Nanobody edits against an archaeal S-adenosylmethionine decarboxylase

Target sequence: MYFQTVILYCQVNEIPTPQEAESLLLQISERLSLIAIAPPEVFIYPHPERAYLIILPIGQSHLSFETWPETRTIRILIDSCKEIDVSILKEEIVKYFSTQTLKIEEMVTRWP

Starting nanobody sequence: QVQLVESGGGLAKPGGSLRLSCVATGTTRRIGLMGWYRQAPGKDRELVAEIALSGRAKYADSVKGRFTISRDDAKNAVYLQMSDLKSEDTAVYYCNIQLLEDGPYEVESTSYWGQGTRVTVSS

Structure prediction before any mutation:
């Protein structure tokens, strides 16, 4: 059984609104050929100011989009049972944001 | 060596138009964000417009509907079409670009500034 986790961190000049982030997350899921099975859901954190989390359920997996306004950081996490093209994810973020720094971590596990 | 060549500034009358150009030379690195800033005498430098690699643009409130930013990635160029110019648009305009150092799992950017081009709007 194949499992892949991809985590992208990006420091940007301006944190997107939740609406902008929802649209971007749906666009990323389409580019990665990941099928949304429910609408994205937005959760506003009480601290730090205007931080939020978006969760997008996909077929047997999920995506999340999380913000850290105090450091102008966004974090995207993708869990998948199918191979994720990391280069597509990176390109979508670089094209959308004024990226200052970006880092991707991934872990691939075959189980058992 | 990276060089930003700005052009298109000068003298205009109120209601007139100017087109600013900025071309980056001396690099093979991909350009991320491109933008225009301005600084009037005695004031801080302020963002006028910026355009992401996707073509997504943002504008200062003071120029919305009058200025248009665009980019041509084949030429490493960014443009600012300025219309309906007003005396408060008088400033030195600076081009700014982010050059990307791209790897498969990381990106770093470095900001470069032009030397500025003067725009004067006077009746």
């Amino acid at each position: 059984m194949y499992f892949q986790t991809v985590i992208l961190y990006c420091q940007v000049n301006e944190i997107p609104t939740p609406q902008e982030a929802e649209s971007l997350l749906l666009q990323i899921s389409e580019r990665l050929s990941l099928i949304a099975i429910a609408p994205p859901e937005v959760f506003i954190y009480p601290h730090p100011e205007r931080a939020y989390l978006i969760i997008l359920p996909i077929g047997q997996s999920h995506l999340s989009f999380e913000t850290w306004p105090e450091t102008r950081t966004i974090r995207i996490l993708i869990d998948s049972c199918k191979e994720i093209d990391v280069s597509i994810l990176k390109e979508e973020i670089v094209k959308y944001f004024s990226t200052q720094t970006l880092k991707i971590e991934e872990m691939v596990t075959r189980w058992p | 060596q990276v060089q930003l060549v700005e052009s298109g500034g000068g003298l205009a009358k109120p209601g007139g138009s100017l087109r600013l150009s900025c071309v980056a030379t001396g690099t093979t690195r991909r350009i991320g964000l491109m933008g225009w800033y301005r600084q009037a005498p005695g004031k801080d430098r302020e963002l006028v417009a910026e355009i992401a690699l996707s073509g997504r643009a943002k504008y200062a409130d003071s120029v919305k509907g009058r200025f248009t930013i665009s980019r041509d990635d084949a030429k490493n160029a960014v443009y600012l079409q300025m219309s309906d110019l007003k005396s408060e648009d008088t400033a030195v305009y600076y081009c700014n670009i982010q050059l990307l150092e791209d790897g498969p799992y990381e990106v770093e950017s470095t900001s470069y500034w032009g030397q500025g081009t003067r725009v004067t709007v006077s009746s």

The site on the target, an archaeal S-adenosylmethionine decarboxylase, centred on a helix bearing K90, E91, V94, K95 and Y96, the loop after it, and a strand running from Q100 to E106. The binder's CDR3 lay along that strand and reached K90, CDR1 touched E91 and S98, and CDR2 met K95, Y96 and the more distant E14. Residues are numbered sequentially along each chain, not by an antibody scheme.

None of these binders was made or assayed, so every structure and binding outcome is a prediction. Each mutant was a single edit to the current lead, initially the starting nanobody, and was compared with it.

R to V at position 30 was a large predicted loss for binding. In CDR1, R30 had formed a salt bridge with the target's E91. Valine is short and uncharged and cannot replace that pairing, and the mutant could not be placed reliably on the target.

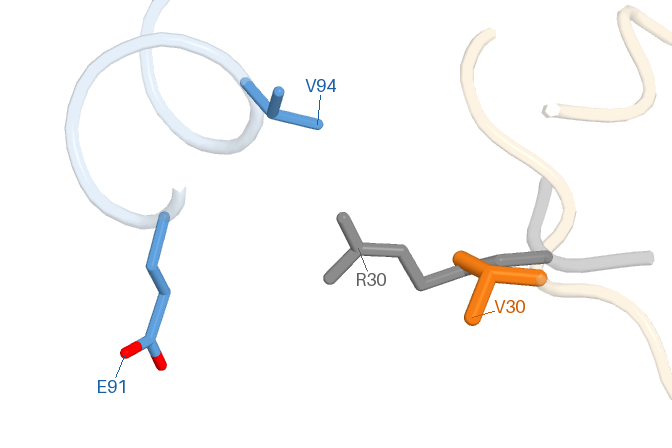
R to V at position 30 beside the target's E91 and V94, with the old side chain gray, the new one orange and target residues blue. Here and below, any dashes link polar atoms that lie close in one sampled model; only those that persist from model to model count as bonds in the text.

Under K to V at position 58, predicted binding was essentially unaffected. This CDR2 residue went from a salt bridge with the target's E14 to simple packing against it. The binder's E50 and A52 picked up the target's N13 and F97, while its S54, R56 and E108 gave up contacts, so gains and losses may have cancelled. The lead kept K58.

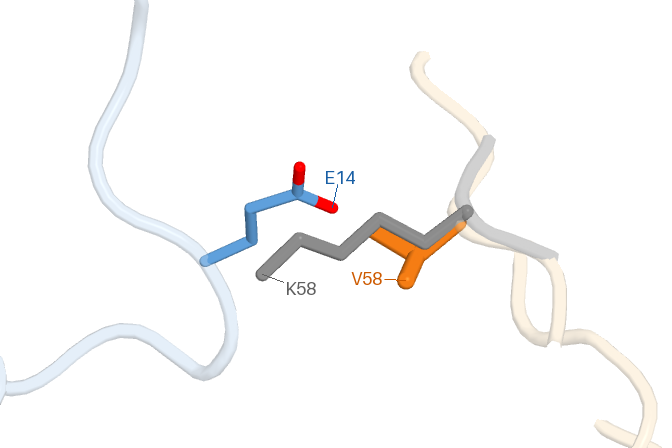
K to V at position 58 near the target's E14, with the old binder laid onto the new pose.

Taken alone, the mutant with R to S at position 30 was predicted to bind far less tightly than the current lead. The salt bridge to the target's E91 vanished, and serine made no lasting contact. A small polar group was evidently no substitute for a long, charged one.

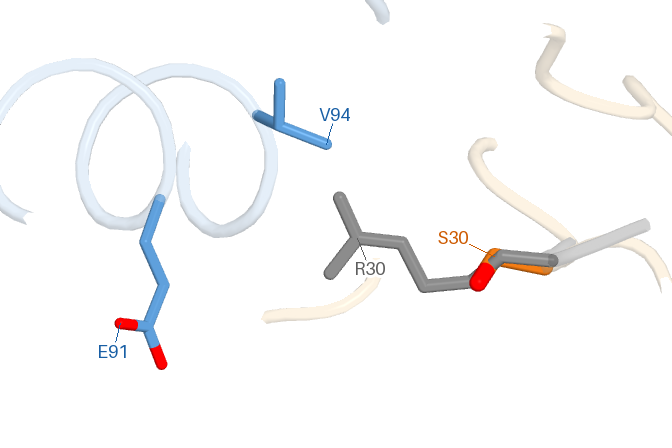
R to S at position 30, with the target's E91 and V94.

The predicted outcome for V to E at position 107 was a large loss. In CDR3, V107 had rested against the target's K90 and L102 and paired backbone to backbone with L102. The mutant had no dependable pose. Despite the nearby lysine, glutamate probably put a charge where the strand pairing needed nonpolar cover.

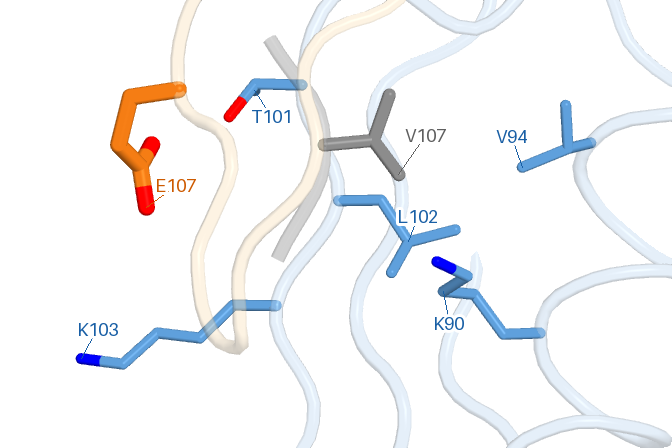
V to E at position 107, laid onto the earlier pose, with the target's K90, V94, T101, L102 and K103.

With K to W at position 58, binding was expected to decrease. Tryptophan hydrogen-bonded to the target's E14 in place of the salt bridge, and the binder's R56 lost its bond to the Y96 backbone. Valine had given up both interactions without a net penalty, so the ring's bulk or the lack of compensating contacts is the likelier cause.

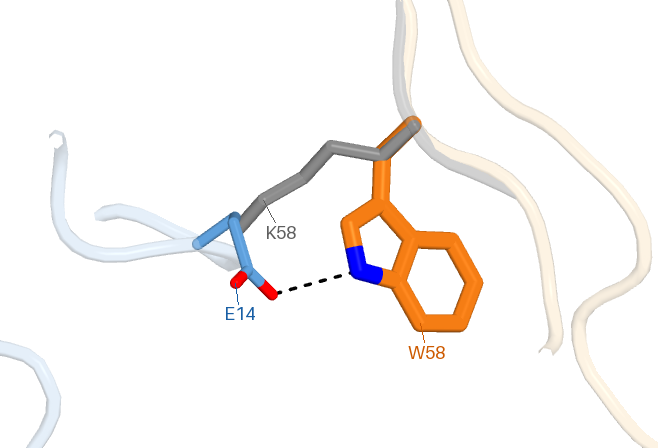
K to W at position 58 near the target's E14, with the old binder laid onto the new pose.

R to Y at position 30 was a large loss for predicted binding. The salt bridge with the target's E91 was removed, and no trustworthy pose emerged. Tyrosine offers size and a hydrogen-bond donor, which suggests that the missing ingredient was positive charge.

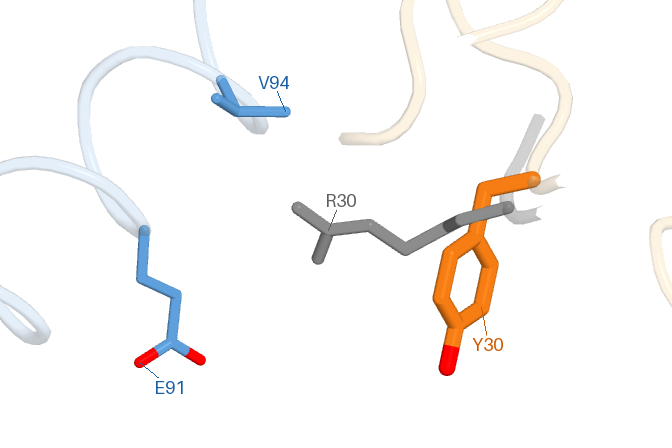
R to Y at position 30, with the target's E91 and V94.

Under D to E at position 102, predicted binding was better, and this mutant became the current lead. The CDR3 residue formed a salt bridge with the target's K90 both before and after, so the contacts alone do not explain the gain. Glutamate's extra methylene may let the charges meet with less strain.

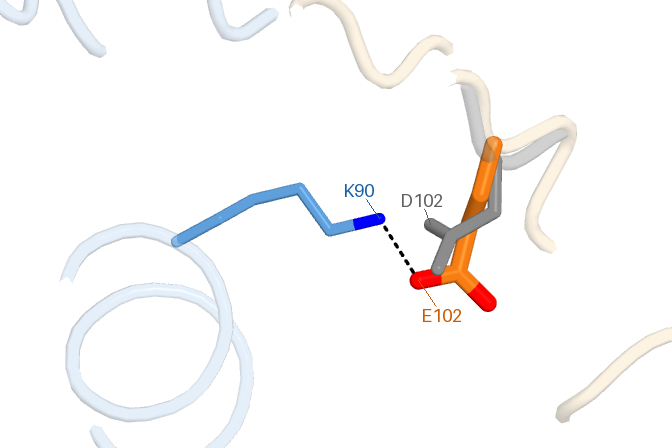
D to E at position 102, with the target's K90.

The mutant with Y to N at position 105 was modelled to bind about as tightly as the current lead and was not kept. In CDR3, Y105 had lain against the target's V86, I104 and E106 and hydrogen-bonded to E106. Asparagine retained only the packing and backbone pairing with I104, suggesting that the main chain mattered more here than the ring.

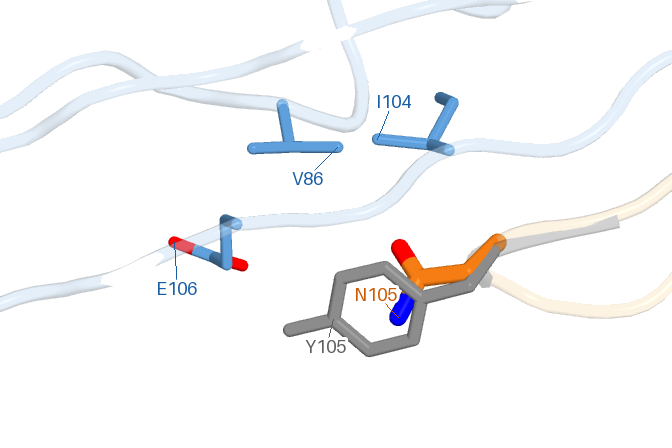
Y to N at position 105, with the target's V86, I104 and E106.

For S to E at position 109, the computed outcome was a loss. Glutamate preserved this CDR3 residue's hydrogen bonds to the backbone of the target's T99 and Q100 and added packing against T99, while the binder's E108 stopped packing against T101. These changes do not clearly explain the result, though a long, charged side chain may be costly so close to the target's backbone.

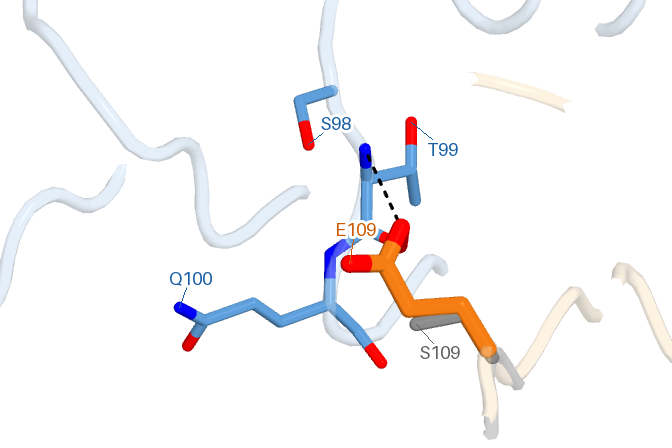
S to E at position 109, with the target's S98, T99 and Q100.

With S to T at position 109, binding was expected to stay level, and the lead kept serine. Threonine held the bonds to the target's Q100 but dropped the one to T99. The binder's E108 again lost its packing against T101, so that change was unlikely to account for glutamate's penalty. A small hydroxyl side chain seemed sufficient.

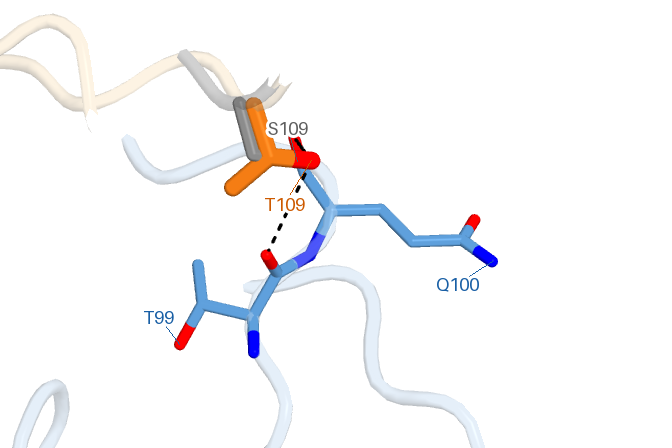
S to T at position 109, with the target's T99 and Q100.

R to M at position 56 was binding-neutral in the prediction and was not adopted. In CDR2, R56 had leaned on the target's Y96 and hydrogen-bonded to its backbone, whereas methionine made no persistent contact. Those interactions apparently contributed little in this design.

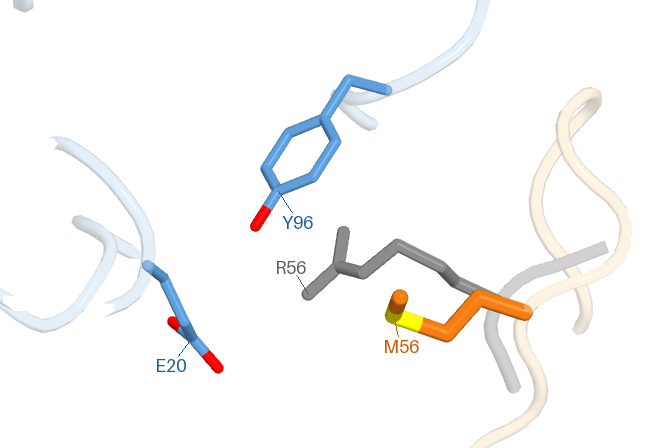
R to M at position 56, with the target's E20 and Y96.

Under L to I at position 53, modelled binding was better, and the edit joined E102 in the current lead. In CDR2, leucine had touched only the target's K95. Isoleucine nestled against V94, K95 and S98, and its backbone hydrogen-bonded to S98, so branching nearer the main chain may suit the end of this helix. Elsewhere, the binder's K58 gained packing against E14, its S109 lost the bond to T99, and its E102 came near the like-charged E91.

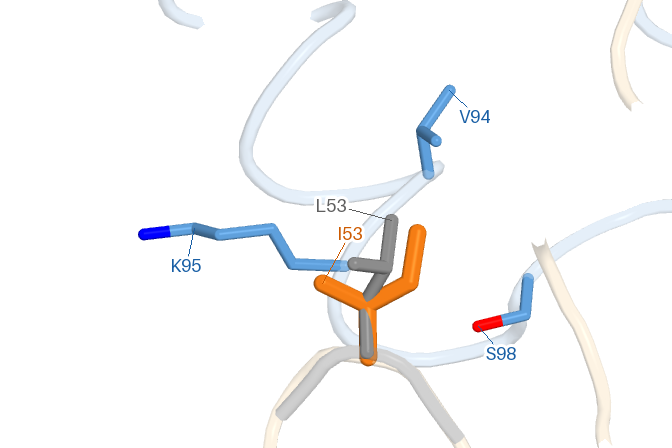
L to I at position 53, with the target's V94, K95 and S98.

The mutant with L to G at position 100 was predicted to bind far less tightly than the current lead. The binder's L100 had only grazed the target's V94 and T99, yet without it no convincing pose was found. Such light contact does not explain the loss. Leucine may support the shape of CDR3, which glycine would loosen.

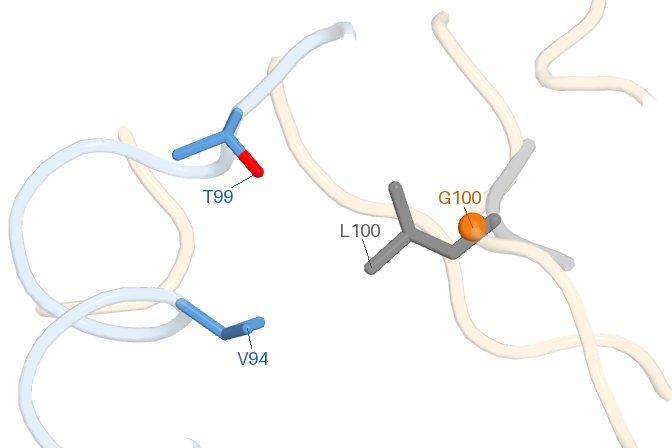
L to G at position 100, laid onto the earlier pose, with the target's V94 and T99.

The predicted outcome for R to L at position 30 was a loss. Leucine gave up the salt bridge to the target's E91 and merely brushed V94. CDR2 contacts shifted too: the binder's I53 left V94, S54 moved its packing from K95 to Y96, and R56 traded the backbone of Y96 for that of E14. The drop was milder than with the other replacements here, though against a different lead, and again pointed to the charge pair.

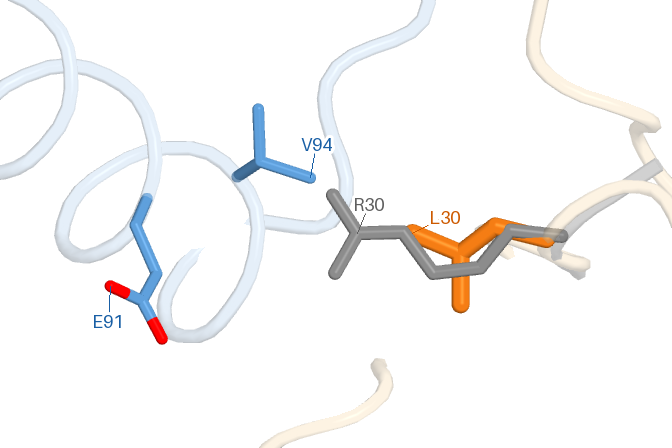
R to L at position 30, with the target's E91 and V94.

With L to G at position 33, binding was expected to increase, and the edit was carried into the current lead. In CDR1, leucine had sat against the target's S98, whereas glycine formed a backbone-to-backbone hydrogen bond with it, probably because losing the side chain allowed a closer approach. The binder's I53 exchanged its V94 packing and S98 bond for backbone pairing with K95. Its R56 gained a salt bridge to E20 and a hydrogen bond to Y96.

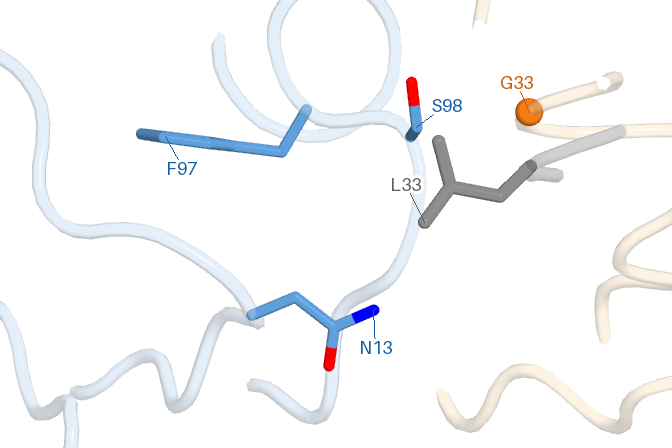
L to G at position 33, with the target's N13, F97 and S98.

A to Y at position 52 was neutral for predicted binding and was not kept. In CDR2, alanine had skimmed the target's K95 through S98, while tyrosine pressed against Y96, F97 and S98. The binder's E50 gained bonds to N13 and S98, and I53 regained V94, but the new contacts of G33 and R56 were lost. The added bulk seemed to trade one set of interactions for another.

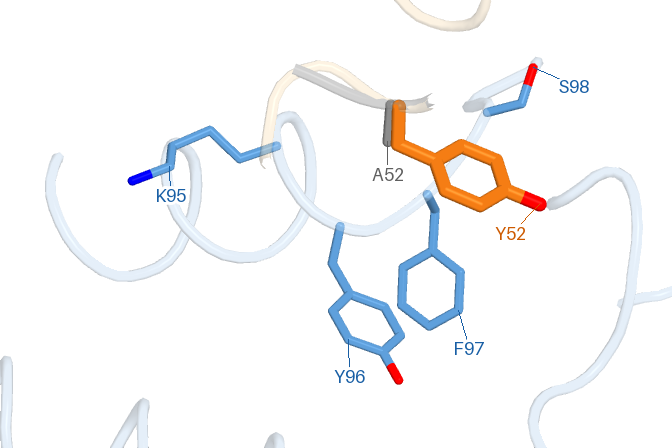
A to Y at position 52, with the target's K95, Y96, F97 and S98.

The best design combined D to E at position 102, L to I at position 53 and L to G at position 33. It was predicted to bind far better than the starting nanobody, with a confidently modelled interface.

Final nanobody sequence: QVQLVESGGGLAKPGGSLRLSCVATGTTRRIGGMGWYRQAPGKDRELVAEIAISGRAKYADSVKGRFTISRDDAKNAVYLQMSDLKSEDTAVYYCNIQLLEEGPYEVESTSYWGQGTRVTVSS

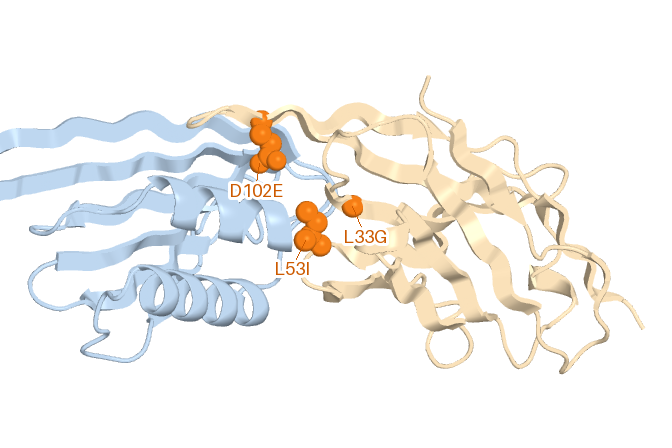
The final complex, with the target pale blue, the binder pale orange and side chains that differ from the start as orange spheres.

On this target, the predictions favor charge pairs on the helix and backbone pairing along the strand. The binder's position 30 wants arginine facing the target's E91, and position 102 prefers glutamate to aspartate facing K90. Along the strand, the predictions favor nonpolar valine at binder position 107 and a small serine or threonine at 109, with leucine retained at 100. Near the target's K95 and S98, they favor isoleucine at binder position 53 and glycine at 33.

Binder positions 52, 56, 58 and 105 each tolerated a substitution without predicted gain, although 56 was varied only before it reached the target's E20. The changes to avoid are an uncharged residue at 30, glutamate at 107 or 109, glycine at 100 and tryptophan at 58.